Designing a minibinder against an alkylated DNA repair protein

The target is an alkylated DNA repair protein from Alphaproteobacteria, and the sequence shown may be a single domain of it.

Target sequence: MAFPEAISADKATPLMSHIQDKRLADLPAGAVLISEFVSSAREVELLEWVDRQHWRDDLRRRVQHYGWVYDYRARHVAADAYLGPLPLSLRAECDLIRALDLFGEQPSQIIVNEYEPGQGIAPHTDCVPCFGPVVASLSLGSPCEIVFGNKTSGAKVGCLLEPRSLLVLGGPARFEWTHAIPARKSDVVEGVRTARKRRVSLTYRTVLAG

The binder is a three-helix minibinder of 74 residues, with this starting sequence: SLEDLLHALDVAERVAAEVFGPGRFDPEAVAKLRRDMRELAKSKTPEQAAARRDRIVREFVEFARGTMREIRAQ

Predicted starting complex, target first:
Amino acid sequence: MAFPEAISADKATPLMSHIQDKRLADLPAGAVLISEFVSSAREVELLEWVDRQHWRDDLRRRVQHYGWVYDYRARHVAADAYLGPLPLSLRAECDLIRALDLFGEQPSQIIVNEYEPGQGIAPHTDCVPCFGPVVASLSLGSPCEIVFGNKTSGAKVGCLLEPRSLLVLGGPARFEWTHAIPARKSDVVEGVRTARKRRVSLTYRTVLAG
Amino acid sequence: SLEDLLHALDVAERVAAEVFGPGRFDPEAVAKLRRDMRELAKSKTPEQAAARRDRIVREFVEFARGTMREIRAQ
């Protein structure tokens, strides 16, 4: 267990568990949601920065790759896929991830994903031989539901990803569960069906095949 | 930026307190980090600001990681 008693979803404080339960079931073991990981001002800075960068749109959604290219077709990271060090403009959150000792090492890859209303990502587990035992995703812009699926039991758990939150996946959540963004135009937010707007995520991983 | 560093320290304190209980971070070390971060805003040149920022980030990361590892070892 990457975080046996420190930052495990199954060991979250009563307040965090209560907040998660308002709209969604408890997170899978090994998942932690850290609210307000970045400030509102930093969120604006990040969104402005990423929107000045080049977007690839060879998927159903737009993406940017930093550190290492991930080959979605081959489902691996090639040895020569290195892109250089992560951008300085994105380093503050990597430093905080390191300060919280979530990964054991600093992240070496960042993938930026854009989700317009109706766009999603199919159920998956991040490539196990490619990336370390912990992955994290920062949510910016619109809130959006993520759905976890247990690979063995078929159990489903939904969780609302609020703006400026960091979702951290280790242990069972990293290895025994899939996660997906349903391709929907709305989610239930605090009991009210709410239209999605544009969401941007920054996904942090440590590349193992490098 | 300075505001990002102050926010990052607030997040680290909150996570430590909520998961492990209050008082896990040494209050004198936290106060020193906050003072150093605020002194960054008083830098006279970009080079001085960059040097101070780099040192403060290193100190913050080493302090917070060390504290988290000590807590987990208990």

The site combines a target helix carrying D95, L96, R98, A99 and L100 with a strand and loop running from I34 to S39. At the outset, binder helix 3 lies along that target helix, while helix 1 touches both parts. Every structure and outcome described here comes from computation, and none has been measured. Each trial makes one or two swaps in the parent sequence, meaning the best design so far, and is compared with it.

Trial 1. Binder V11 rests against target F37 and L96. Binder R65 contacts target R98 and A99, hydrogen bonds to their backbones and that of G104, and forms a salt bridge with D101. What do V11K and R65L do together?

Prediction: The variant ranks far lower, and the parent sequence stays. No reliable binding arrangement emerges. A charged lysine probably suits the nonpolar F37 and L96 poorly, and a leucine side chain cannot make arginine's polar bonds, but the two effects cannot be separated.

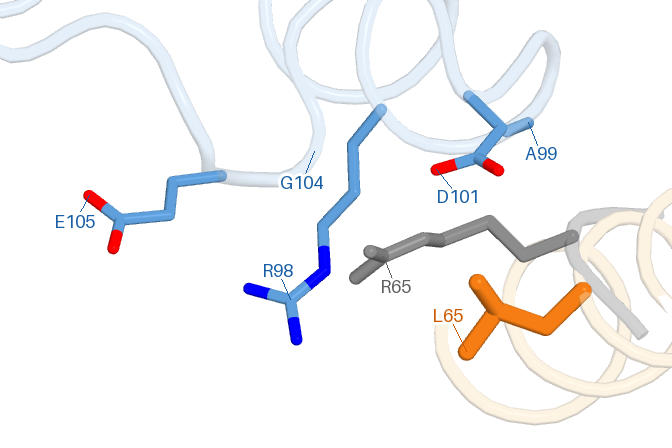
R65L near target R98, A99 and D101, with the variant overlaid on the earlier pose, the old side chain in gray, the new one in orange and target residues in blue. Only one of the repeated predictions is pictured each time, with dashes for its possible hydrogen bonds; the text goes by what most predictions agree on, which may be fewer bonds.

Trial 2. Binder R65 pairs with target D101 but also lies near the positive charge of target R98. How does R65N fare alone?

Prediction: It is predicted to bind more tightly and becomes the parent sequence. N65 gives up the salt bridge but keeps hydrogen bonds to the backbone of target R98 and A99. The binder shifts, so that its R14 gains a hydrogen bond to target S35, its V19 meets target H18, and its R72 loses a salt bridge with target D101. Relief of charge repulsion and the new helix 1 contacts may both contribute.

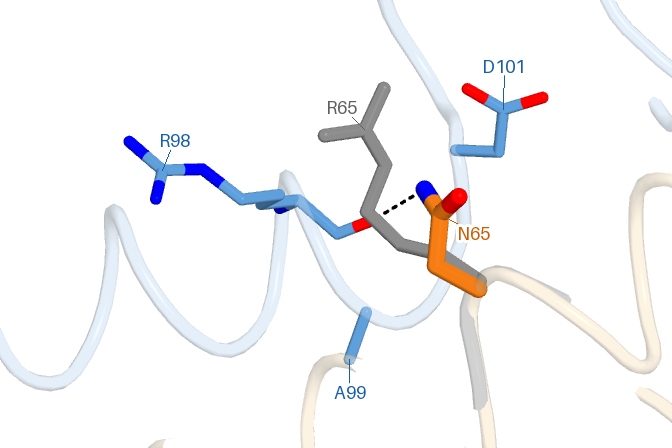
R65N beside target R98, A99 and D101, with the old binder overlaid on the new pose.

Trial 3. Binder F60, on helix 3, lays its ring against target L96 and A99. What follows from F60I?

Prediction: The swap is strongly disfavored by the calculation and is dropped. I60 makes no lasting contact with the target, and binder A64 loses target A99. Binder R72 trades a hydrogen bond to the target A12 backbone for a salt bridge with target D10. Isoleucine is also hydrophobic, but it apparently lacks the reach and shape of the ring.

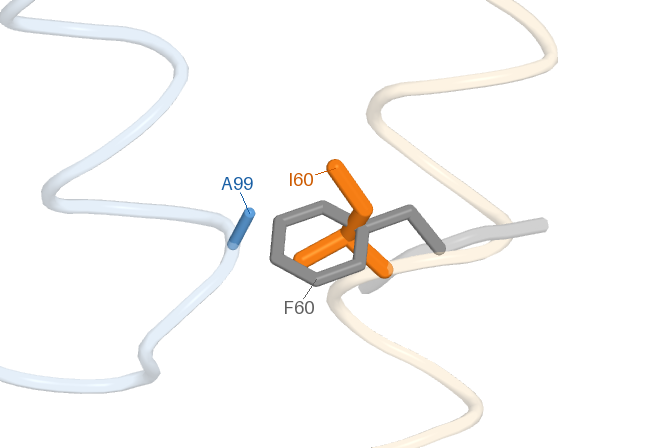
F60I near target A99, with the old binder overlaid on the new pose.

Trial 4. Binder V11 sits on target F37 and L96, and binder R69, on helix 3, forms a salt bridge with target D101. Where does a variant with V11I and R69M rank?

Prediction: It ranks far lower, so neither swap is kept. I11 touches the same two residues as valine, while M69 only grazes D101. The lost charge pair may be responsible, or isoleucine's extra carbon may crowd a close fit.

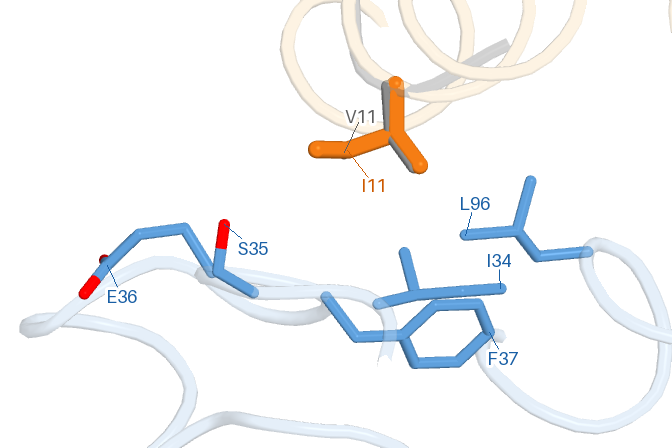
V11I among target I34, F37 and L96.

Trial 5. On binder helix 1, E3 has no consistent target partner, while F20 lies against target P14, L15 and H18. What is expected of E3Q with F20V?

Prediction: The pair is expected to hurt greatly and is discarded. The calculation cannot place the variant with confidence. Valine plausibly covers too little of the surface under the ring, although E3Q also changes the binder's charge and cannot be ruled out.

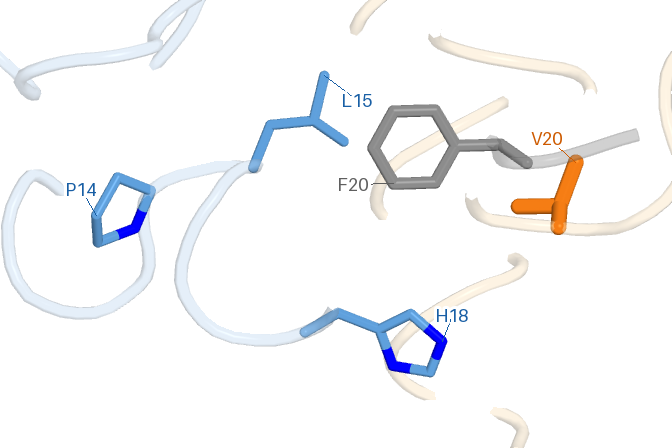
F20V beside target P14, L15 and H18.

Trial 6. Also on helix 1, binder A16 has no regular target contact, and binder V19 touches target L15 and H18, with a backbone hydrogen bond to H18. How do A16I and V19L affect binding?

Prediction: The variant is predicted to bind more tightly, and both swaps enter the parent sequence. I16 reaches target L100. L19 keeps the hydrogen bond, though not valine's packing contacts. Added nonpolar contact at L100 is a possible reason, but neither swap is tested alone.

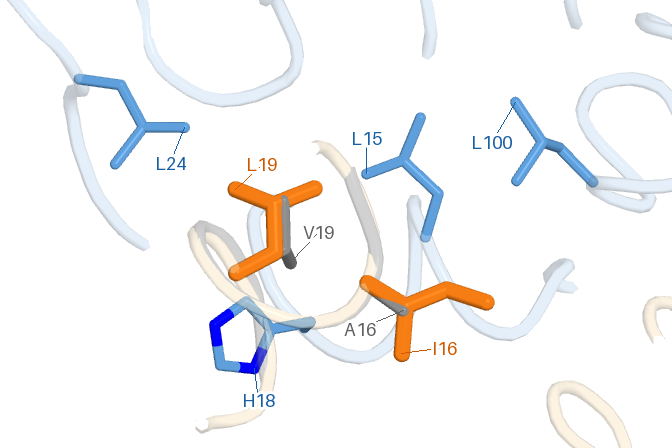
V19L and A16I with target L15, H18, L24 and L100.

Trial 7. Binder A29, on helix 2, makes no sustained target contact, and binder A64, on helix 3, sits against target A99. What happens with A29G and A64L?

Prediction: Binding is predicted to be much weaker, and the parent sequence stands. L64 still touches A99, but the binder moves. Its F20 gains target L15, while its I16, L19 and V57 lose their links to target L100, H18 and D95, respectively. Leucine may wedge apart surfaces that alanine lets meet, and glycine may destabilize helix 2.

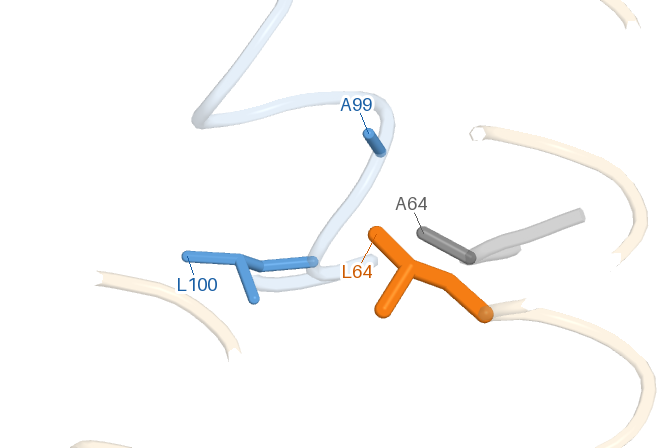
A64L next to target A99 and L100.

Trial 8. Near the binder's C terminus, R72 touches target P14 and hydrogen bonds to the target A12 backbone, while Q74 has no settled partner. What comes of R72E and Q74E?

Prediction: The pair is favored by the calculation and is carried forward. E72 still touches P14, and E74 stays free. Elsewhere, binder L19, R53 and N65 gain packing against target I19, R91 and D101, respectively. Binder I16 loses target L100, and N65 loses its hydrogen bond to target R98. Neither glutamate forms a salt bridge with the target, so their own contacts do not explain the gain.

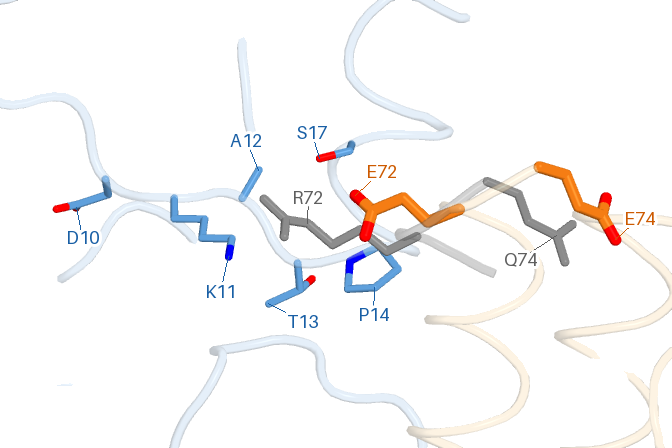
R72E and Q74E near target A12, T13, P14 and S17.

Trial 9. In this parent sequence, binder F20 leans on target H18. How does F20L compare?

Prediction: It ranks far lower and is not kept. No dependable model of the complex results, even though leucine preserves the hydrophobic character. This single swap suggests that the size or flat aromatic face of phenylalanine matters beside H18, which also fits the trial containing F20V.

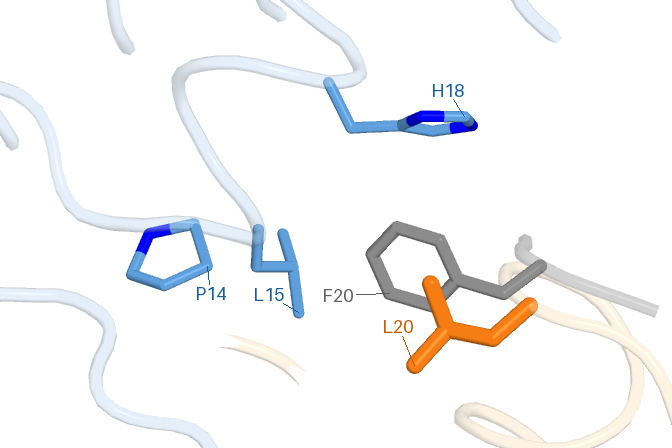
F20L near target P14, L15 and H18, with the variant overlaid on the earlier pose.

Trial 10. Binder H7, on helix 1, hydrogen bonds to the backbone of target E36 and S39 and nestles against V38 and S39. What does H7E do?

Prediction: The variant is predicted to bind far more weakly, so H7 stays. The binder's position becomes uncertain. Histidine can both donate and accept hydrogen bonds, whereas a charged glutamate side chain only accepts them. Glutamate probably fails to match this loop's backbone, and it may also be repelled by target E36.

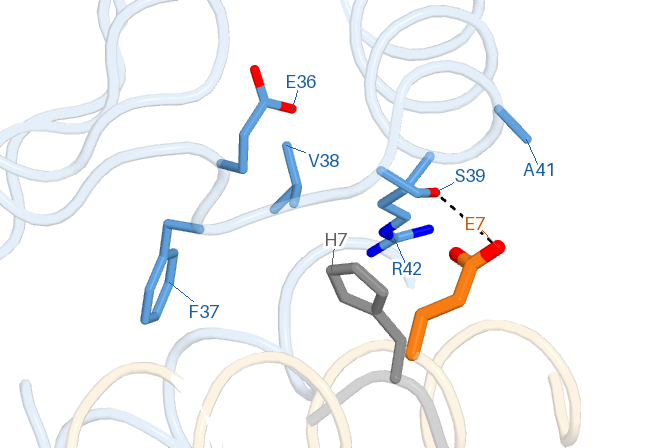
H7E beside target E36, F37, V38 and S39.

Trial 11. Binder D4, early in helix 1, lies near target E45, another negative residue, and binder V11 contacts target F37 and L96. How do D4R and V11I fare?

Prediction: They are strongly disfavored by the calculation and set aside. Arginine could in principle pair with E45, but there is no trustworthy pose to inspect. V11I has now appeared in two much lower-ranked variants, which casts suspicion on it without isolating it. Repulsion between the new arginine and target R42 is another possibility.

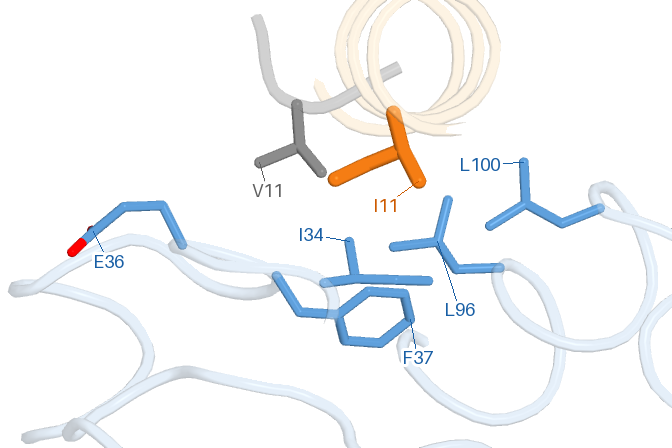
V11I surrounded by target I34, F37, L96 and L100.

Trial 12. Binder A8, on helix 1, touches target L96, and binder V57, on helix 3, touches target D95. What is the effect of A8L with V57Q?

Prediction: The swaps are expected to hurt severely, and the parent sequence is unchanged. L8 contacts target A92 as well as L96, and Q57 meets target R91 and hydrogen bonds to D95. Other contacts appear, including binder I16 with target L100, but binder L19 and R53 lose their packing against target I19 and R91. The contacts do not readily explain so large a drop, though crowding by the longer side chains is conceivable.

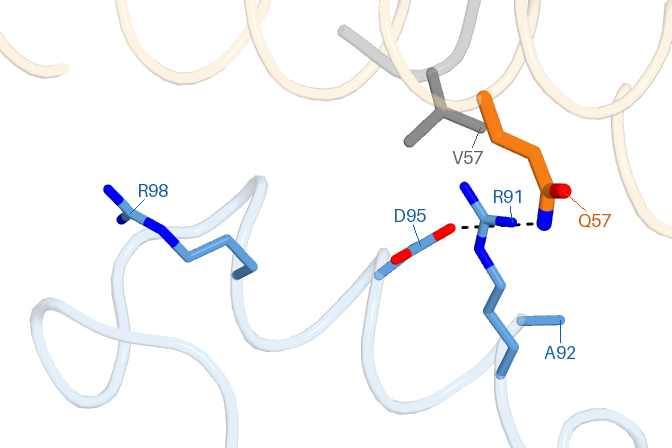
V57Q among target R91, A92, D95 and R98.

Trial 13. Binder F60 covers target L96 and A99, and binder N65 touches target D101. Where do F60Y and N65R place the design?

Prediction: It ranks lower, and neither swap is retained. Y60 keeps A99 but exchanges packing on L96 for a hydrogen bond to its backbone. R65 regains the D101 salt bridge and contacts target R98 and A99, while binder R53 loses its salt bridge with target D95. Burying a hydroxyl may carry a cost, and trial 2 suggests that restoring arginine contributes too.

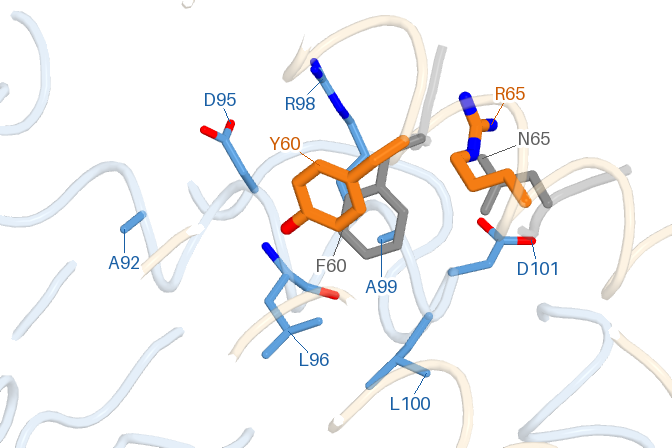
N65R and F60Y along target L96, R98, A99 and D101.

Trial 14. On helix 3, binder M68 spans target P14, L15 and L100, and binder E72 touches target P14. What results from M68Y and E72V?

Prediction: The variant is predicted to bind much more weakly and is dropped. Y68 keeps P14 and L15 but loses L100, and V72 only brushes target P14 and H18. Binder V15 and F60 also part from target L100 and L96, respectively. A rigid ring may fit this junction less well than flexible methionine, although E72V could share the blame.

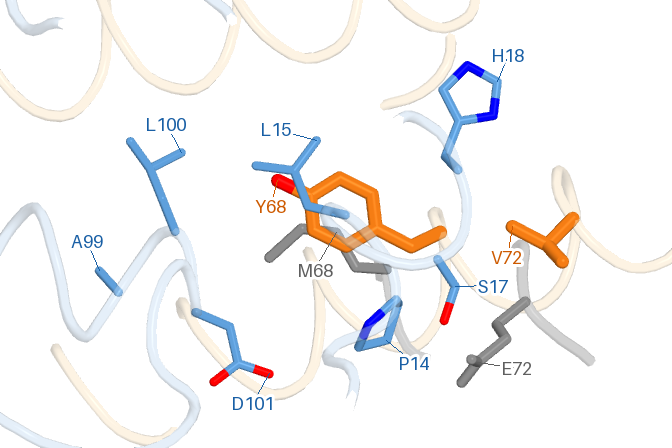
M68Y and E72V near target P14, L15, H18 and L100.

Trial 15. Binder R14, on helix 1, hydrogen bonds to the backbone and side chain of target S35, and binder M68 contacts target P14, L15 and L100. How does R14Q combined with M68Y perform?

Prediction: It ranks far lower, and the parent sequence remains. The calculation finds no convincing placement. Glutamine may be too short to reproduce arginine's hydrogen bonds, and tyrosine may again fit poorly, but neither swap is tried by itself.

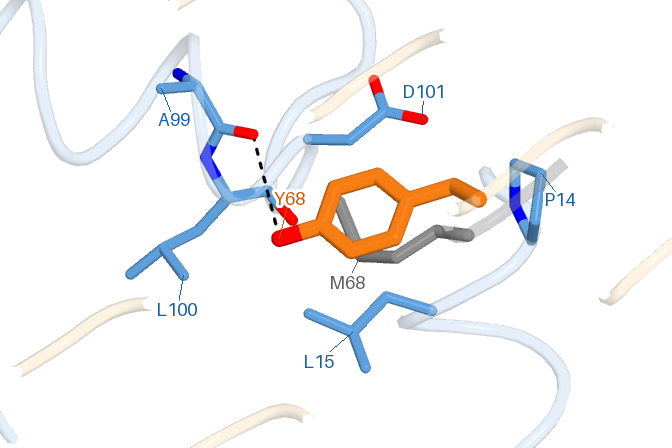
M68Y among target P14, L15, A99 and L100.

The best design is the one from trial 8, carrying A16I, V19L, R65N, R72E and Q74E. It ranks far higher than the starting design, and its interface is predicted with confidence.

Final sequence: SLEDLLHALDVAERVIAELFGPGRFDPEAVAKLRRDMRELAKSKTPEQAAARRDRIVREFVEFANGTMREIEAE

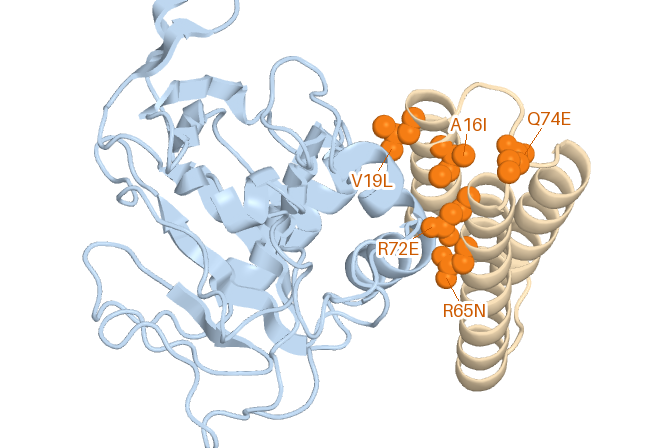
The final complex, with the target in pale blue, the binder in pale orange and the side chains that differ from the start as orange spheres.

For this target, the predictions favor a closely fitted nonpolar center. Small binder residues A8, V11, V15 and A64 meet target I34, F37, L96, A99 and L100, and flexible binder M68 links target L100 with P14 and L15. Single swaps give the clearest support to phenylalanine at binder position 60, over target L96 and A99, and at position 20, against target H18.

Around that center, the predictions favor histidine at binder position 7, bonding to the target loop's backbone, and neutral asparagine over arginine at position 65, near target R98 and D101. The best design also pairs binder R14 with target S35 and binder R53 with target D95. Binder I16 with L19, and E72 with E74, are supported only as pairs.

The calculation disfavors replacing either phenylalanine with a smaller aliphatic residue, or H7 with glutamate. Less certainly, because the swaps come in pairs, it disfavors extra bulk at binder positions 8, 11, 57 and 64, a charge at 11, tyrosine at 60 or 68, and the loss of arginine at 14 or 69.